Scientist: The target is an NHLP-related RiPP peptide from Dokdonella sp.: MIKGTPSSDAIAKVLERLSTDRDFREQMLGDPVGAMQAHGIDVDPQGVPATRKLPSMADVASIHKQFVADPQTDKSCIAVLLVVGAK

The starting nanobody, numbered sequentially, is: QVQLQESGGGVVGPGGSLRLACAFSGRISSDTIIAWFRQTPGEERDFVAAILLKRGFKSYGDFVEGRFTITRDNAKNTVNLQMNFLKPEDTADYYCAAITDVDKLPDFDYWGQGTQVTVSS

Backbone model:
Amino acid sequence: MIKGTPSSDAIAKVLERLSTDRDFREQMLGDPVGAMQAHGIDVDPQGVPATRKLPSMADVASIHKQFVADPQTDKSCIAVLLVVGAK
Amino acid sequence: QVQLQESGGGVVGPGGSLRLACAFSGRISSDTIIAWFRQTPGEERDFVAAILLKRGFKSYGDFVEGRFTITRDNAKNTVNLQMNFLKPEDTADYYCAAITDVDKLPDFDYWGQGTQVTVSS
């Protein structure tokens, strides 16, 4: 799924962009593996749900605010973004 | 290893509210994501909402449109889904599910039995 532990800076930047940057959200929908890799986050394609969806910008903004307040890193922080496409 | 039990389903008129609860027990870790899904007969399951137990991070399906709120009740070991402004299209079986190992995404490992929500006049 996600290889290694992404840095807190990488997670924070992805969350910021998903909450504010509609072009980045389109990149993430079209190629989540490539978009994450651009921020140094390695995602196994098999872990990406077949349905490509993202949490709303407002939902991501809330996650970003909570993350920045206590930037502990682990795979689950990214996983919660990906589960919206699960079935 | 993980047990999930839904409750709170029922029949309500359009515009009404219901509160679903998912009681969880067993080998639950802080990295666990608990989610609600719903399914209408003959259709695929739809993602409704999820919460990361560790951090309280929440995400919602597109159709929720601010009408539902997922929360964790630490004292009762439940994850609740507050459903407001219910519409007939919200009629479905609602399932609680858990993924305790995020390396198994997109597959949820544990599922409850479901609780029926019916929105009718």
């Amino acid at each position: 799924m996600i290889k290694g532990t992404p840095s807190s800076d990488a997670i924070a930047k992805v969350l910021e962009r998903l909450s504010t940057d509609r072009d980045f959200r389109e990149q993430m929908l079209g190629d989540p593996v490539g978009a994450m890799q651009a921020h140094g986050i390695d995602v196994d394609p098999q872990g990406v749900p077949a349905t490509r969806k993202l949490p709303s910008m407002a939902d991501v903004a809330s996650i970003h605010k909570q993350f920045v307040a206590d930037p502990q890193t682990d795979k689950s922080c990214i996983a919660v973004l990906l589960v919206v496409g699960a079935k | 290893q993980v047990q999930l039990q839904e409750s709170g389903g029922g029949v309500v008129g359009p515009g009404g509210s219901l509160r679903l609860a998912c009681a969880f027990s067993g080998r639950i870790s802080s990295d666990t994501i608990i989610a609600w899904f719903r399914q209408t007969p003959g259709e695929e399951r739809d993602f409704v909402a999820a919460i990361l137990l560790k951090r309280g991070f929440k995400s919602y399906g597109d159709f929720v449109e601010g009408r539902f709120t997922i929360t964790r009740d630490n004292a009762k070991n439940t994850v609740n889904l507050q459903m407001n402004f219910l519409k007939p299209e919200d009629t479905a079986d609602y399932y609680c599910a858990a993924i305790t190992d995020v390396d198994k995404l997109p597959d949820f490992d544990y599922w409850g039995q479901g609780t029926q929500v019916t929105v009718s006049s």

What is the site like?

Colleague: The structures and binding effects here are all predicted, not measured. The target offers a hydrophobic helical surface, including I63, F67, A79, V80 and V83, bordered by charged D74, K75 and K87. The binder covers it with its CDR loops and some framework. Each step modifies the incumbent, the best design so far.

Scientist: What about CDR2 mutations L to H at position 52, R to Y at 55 and S to I at 59? L52 touches target S76 and V80, R55 hydrogen-bonds to the Q66 and D70 backbone, and S59 to V80's.

Colleague: The variant ranks worse. H52 hydrogen-bonds to S76 and Y55 to D74, but those backbone bonds disappear, which may cost more.

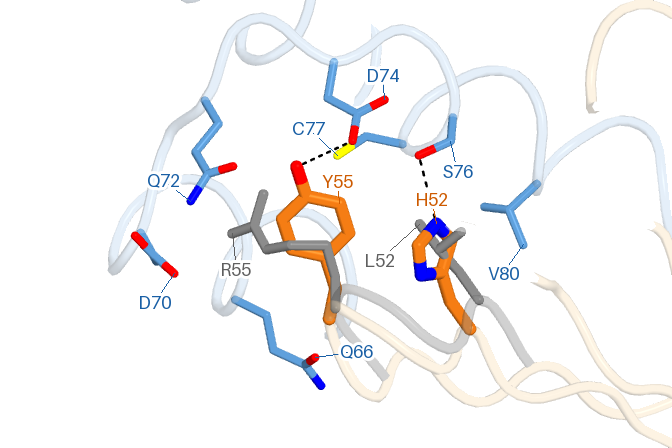
Positions 55 (R to Y) and 52 (L to H) near D70, D74 and S76, with old side chains gray, new ones orange and target residues blue. In every panel, a dashed line is a polar contact in that particular model; only those that persist from model to model count as bonds in the text.

Scientist: And D to E at position 31 with V to T at 102? In CDR1, D31 lies near the target's like-charged D74; in CDR3, V102 contacts K75, S76 and A79.

Colleague: This is predicted to be very damaging. E31 hardly reaches the target, and T102 keeps only A79. A polar side chain may suit that patch poorly.

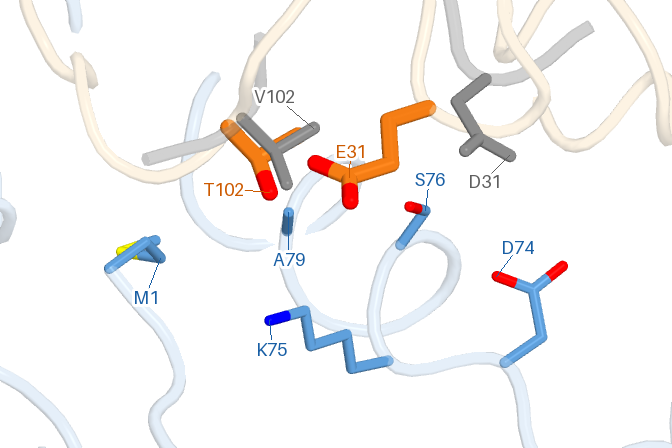
Positions 102 (V to T) and 31 (D to E) near D74, K75 and A79.

Scientist: Next, F to Y at position 57 and K to I at 58? F57 sits against target I63, Q66, F67, C77 and V80, while K58 only grazes the surface.

Colleague: They are predicted to be tolerated, with little change, so the incumbent stays. Y57 preserves the ring and its contacts; I58 remains peripheral.

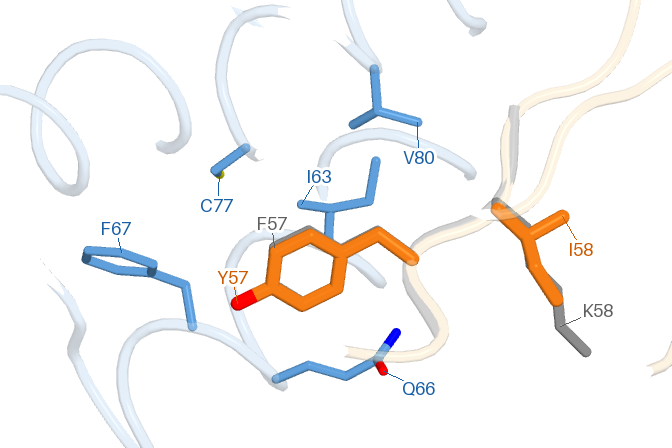
Positions 57 (F to Y) and 58 (K to I), with I63, F67 and V80.

Scientist: Suppose R to Y at position 55 accompanies L to H at 105? That replaces the backbone-binding arginine and a CDR3 leucine touching target M1, A79 and V83.

Colleague: The pair greatly underperforms in silico. No reliable pose emerges, so contacts cannot explain why.

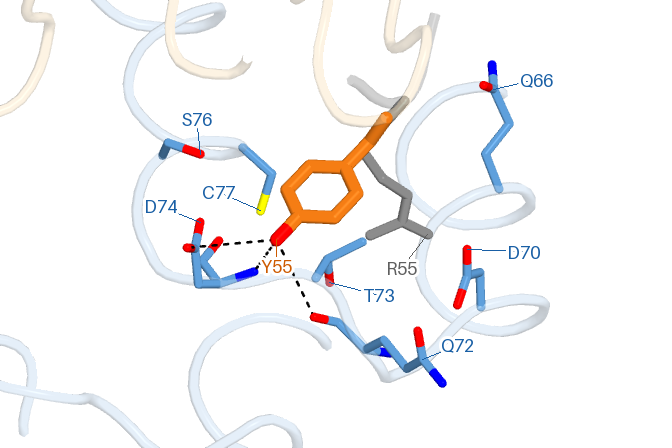
Position 55 (R to Y) near Q66, D70 and D74.

Scientist: How about G to R at position 56, F to W at 57 and L to K at 105? G56 brushes target Q66; the others make hydrophobic contacts.

Colleague: They are predicted to destabilize the complex severely, and the pose is uncertain. Crowding or a buried charge could contribute.

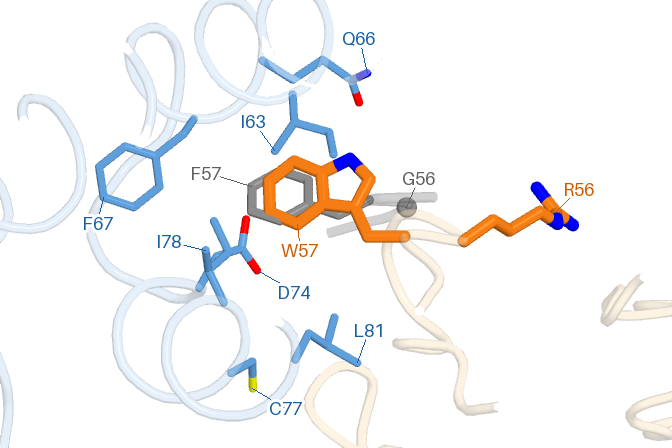
Positions 57 (F to W) and 56 (G to R) near I63, Q66 and F67.

Scientist: K to E at position 54, plus R to S at 55? K54 forms a salt bridge with target D74, beside R55's backbone bonds.

Colleague: That ranks far worse, without a trustworthy pose. Removing positive charge and adding negative charge near D74 and D70 plausibly causes repulsion.

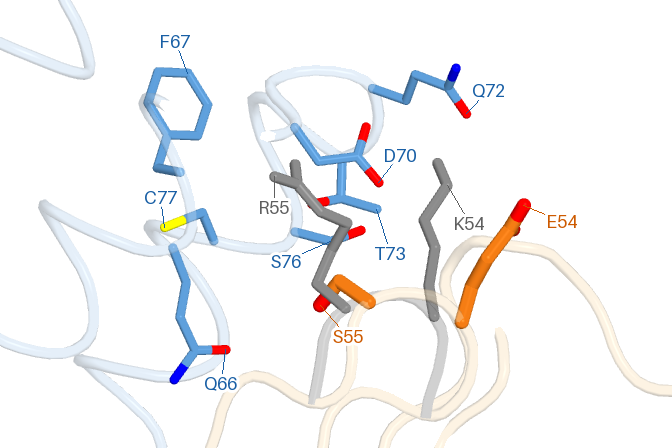
Positions 55 (R to S) and 54 (K to E) near Q66, D70 and T73.

Scientist: Take L to H at position 52, L to Q at 105 and P to Y at 106. The leucines cover target V80 and V83, and P106 meets G47 and P49.

Colleague: The combination is predicted to be harmful. Y106 reaches A79 and L82, but H52 loses V80 and Q105 merely skims M1. Lost leucine packing probably outweighs the gain.

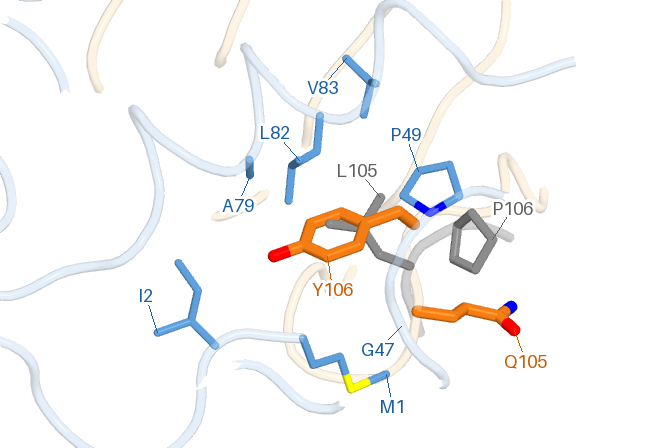
Positions 106 (P to Y) and 105 (L to Q) near M1, L82 and V83.

Scientist: What of R to N at position 55, S to Y at 59 and P to S at 106? These contact target D70, V80 and P49, respectively.

Colleague: It underperforms badly in silico. With no dependable pose, the cause stays open.

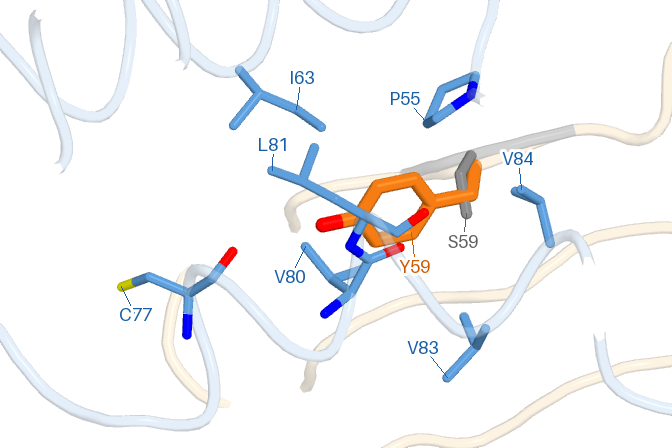
Position 59 (S to Y), laid onto the earlier design's pose, near P55, I63 and V80.

Scientist: And L to Y at position 52, S to M at 59 and P to Y at 106? The first two flank target V80; the proline rests on G47 and P49.

Colleague: This ranks much worse. Y52 hydrogen-bonds to D74 and M59 reaches L81 and V84, but the V80 backbone bond goes, as do some framework contacts with K87. Added bulk may displace the binder.

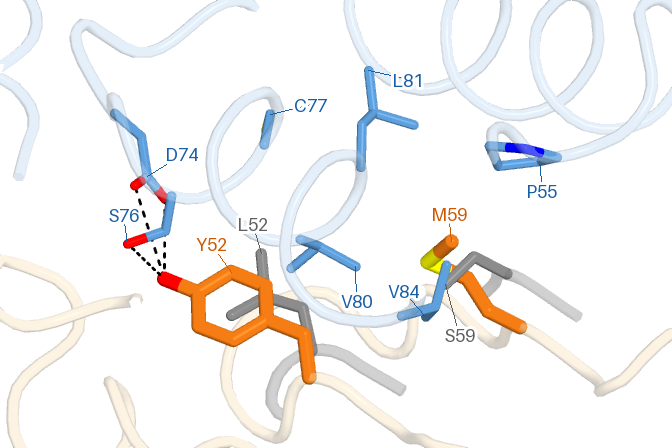
Positions 59 (S to M) and 52 (L to Y) near D74, V80 and V84.

Scientist: R to F at position 55 with L to H at 105, replacing the residues at target D70 and V83?

Colleague: They are predicted to be highly damaging, with the pose unresolved. Both replace well-connected residues, so neither can be singled out.

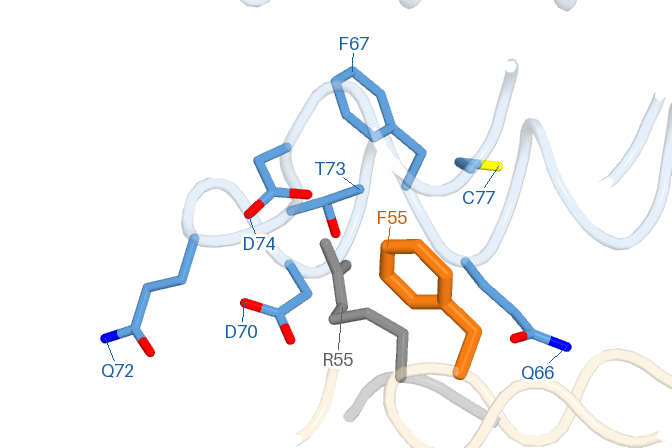
Position 55 (R to F) near Q66, D70 and D74.

Scientist: Consider L to T at position 52, K to A at 58 and K to R at 104. L52 touches target S76 and V80, K58 is peripheral, and K104 has no steady partner.

Colleague: This outperforms the incumbent in silico and replaces it. T52 keeps both contacts, A58 stays peripheral, and R104 hydrogen-bonds to M1, backbone to backbone. Binder R55 settles against D70, though K54's salt bridge goes. Smaller side chains may let CDR2 seat better.

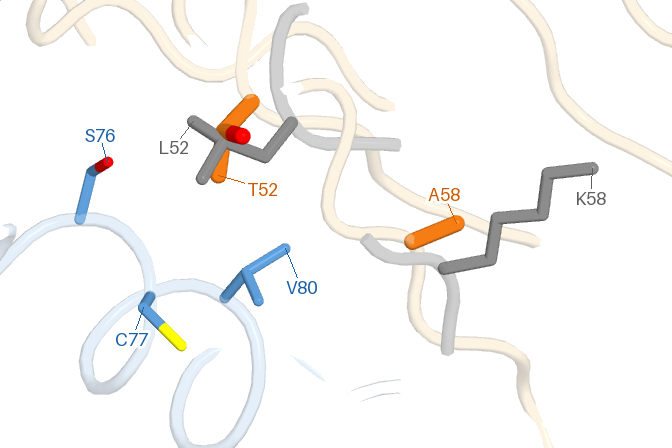
Positions 52 (L to T) and 58 (K to A), with S76, C77 and V80.

Scientist: From there, V to L at position 102 and P to D at 106? V102 contacts target K75, S76 and A79, plus the M1 and I2 backbone; P106 lies along G47 to P49.

Colleague: They are predicted to stabilize the complex, and both carry forward. L102 retains K75 and S76, while binder D106 and L105 gain backbone bonds with G47. Replacing proline frees a backbone NH, which may help.

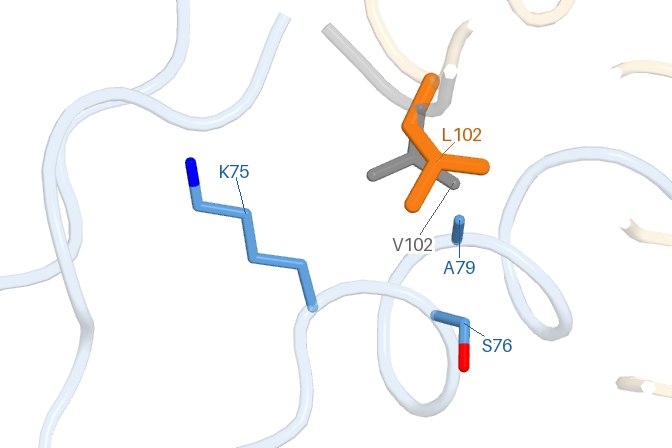
Position 102 (V to L) near K75, S76 and A79.

Scientist: I to W at position 33 and A to G at 50? I33 touches target A79, and A50 grazes V80 and V83.

Colleague: That is predicted to be very harmful. W33 meets V83 instead, G50 loses touch, and framework contacts with K87 break. The large ring may push the partners out of register.

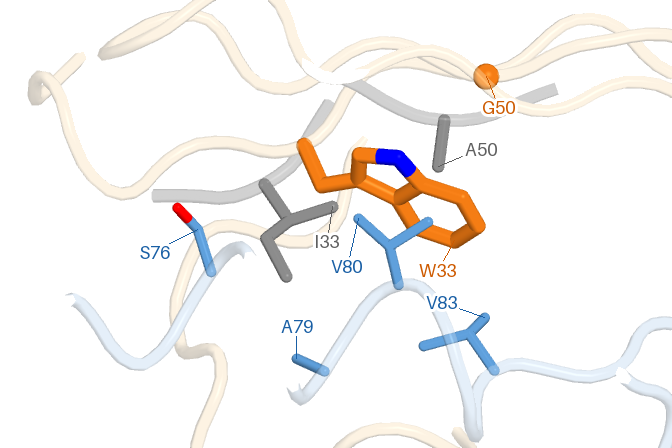
Positions 33 (I to W) and 50 (A to G) near A79, V80 and V83.

Scientist: What about I to L at position 33, D to I at 103 and L to M at 105? I33 meets target A79, D103 hydrogen-bonds to M1's backbone, and L105's contacts include L82 and V83.

Colleague: The set ranks worse. L33 adds contacts and I103 bonds to M1 through its backbone, but M105 loses L82 and V83. Branched leucine may fit there better.

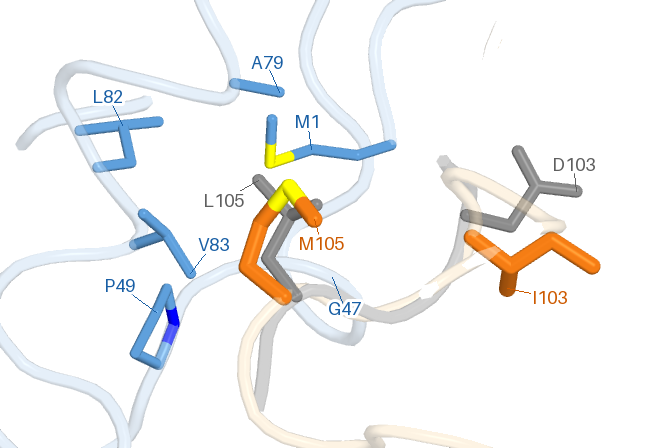
Positions 105 (L to M) and 103 (D to I) near M1, L82 and V83.

Scientist: G to T at position 56, beside target Q66, and F to L at 57, against I63, Q66, F67 and C77?

Colleague: They underperform in silico. T56 adds little, and L57 trades F67 for V80, suggesting that aromatic contact matters.

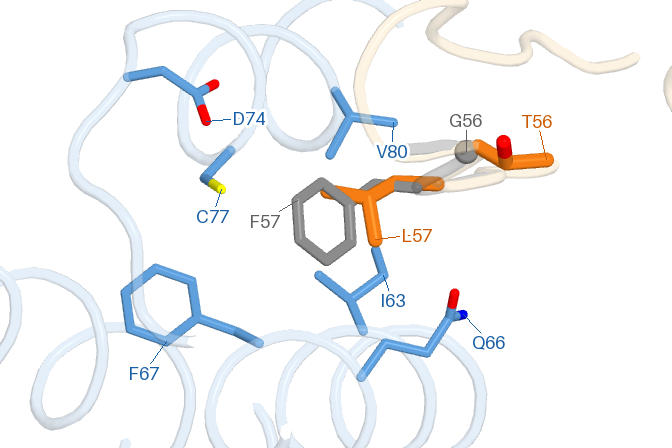
Positions 57 (F to L) and 56 (G to T) near Q66, F67 and V80.

Scientist: And F to I at position 57, in that same pocket, with R to K at 104, which just brushes target G47?

Colleague: These are predicted to be damaging. K104 makes a backbone bond with M1, but I57 also loses F67, again pointing to the ring.

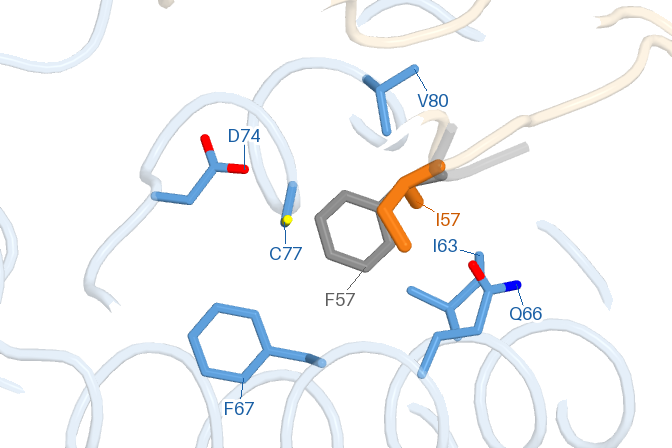
Position 57 (F to I) near I63, F67 and C77.

Scientist: K to Y at position 54, D to G at 106 and F to I at 108? K54 now skims target T73 and D74, D106 bonds to G47, and F108 covers V83 and A86.

Colleague: This ranks far worse. All three replacements make only glancing contact, so CDR3 probably loses its support.

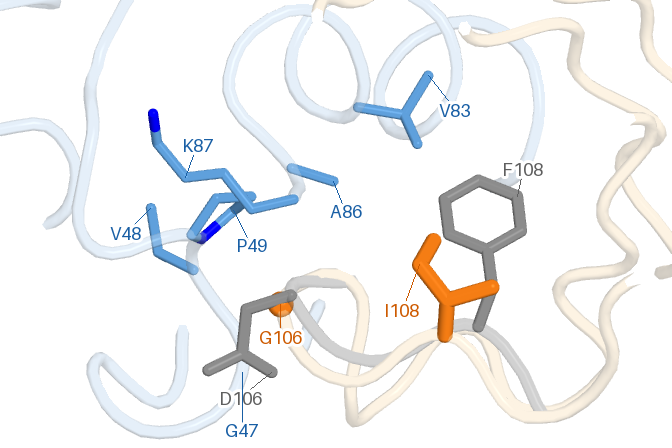
Positions 106 (D to G) and 108 (F to I) near G47, V83 and A86.

Scientist: Which design is best overall?

Colleague: The one carrying T52, A58, L102, R104 and D106, which ranks far better than the start, with a confidently predicted interface: QVQLQESGGGVVGPGGSLRLACAFSGRISSDTIIAWFRQTPGEERDFVAAITLKRGFASYGDFVEGRFTITRDNAKNTVNLQMNFLKPEDTADYYCAAITDLDRLDDFDYWGQGTQVTVSS

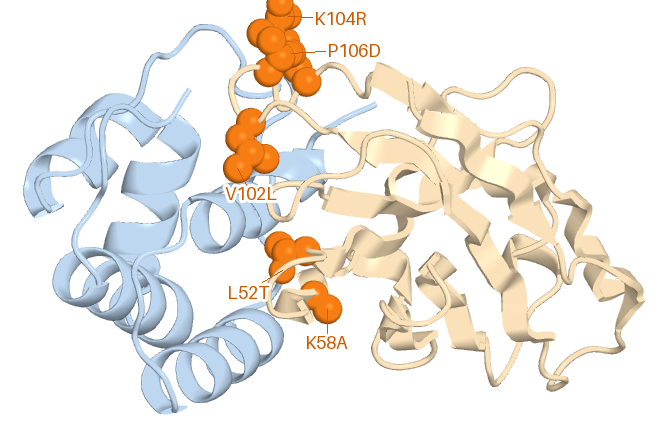
The whole final complex, with the target pale blue, the binder pale orange and side chains differing from the start as orange spheres.

Scientist: So what does this target want?

Colleague: The predictions favor hydrophobic cover for its A79 to V84 stretch, from binder I33, F47, L105 and F108, and an aromatic ring at binder position 57 against target F67. They favor R55 and a small S59 for hydrogen bonds to the target backbone, compact threonine at 52, leucine at 102, and D106 pairing with target G47. Framework F37, E44 and R45 hold target K87.

They disfavor bulk at binder positions 33 and 59, rings at 52, polar residues at 105 and an acid at 54. Since mutations always come in groups, each single-position preference remains an inference.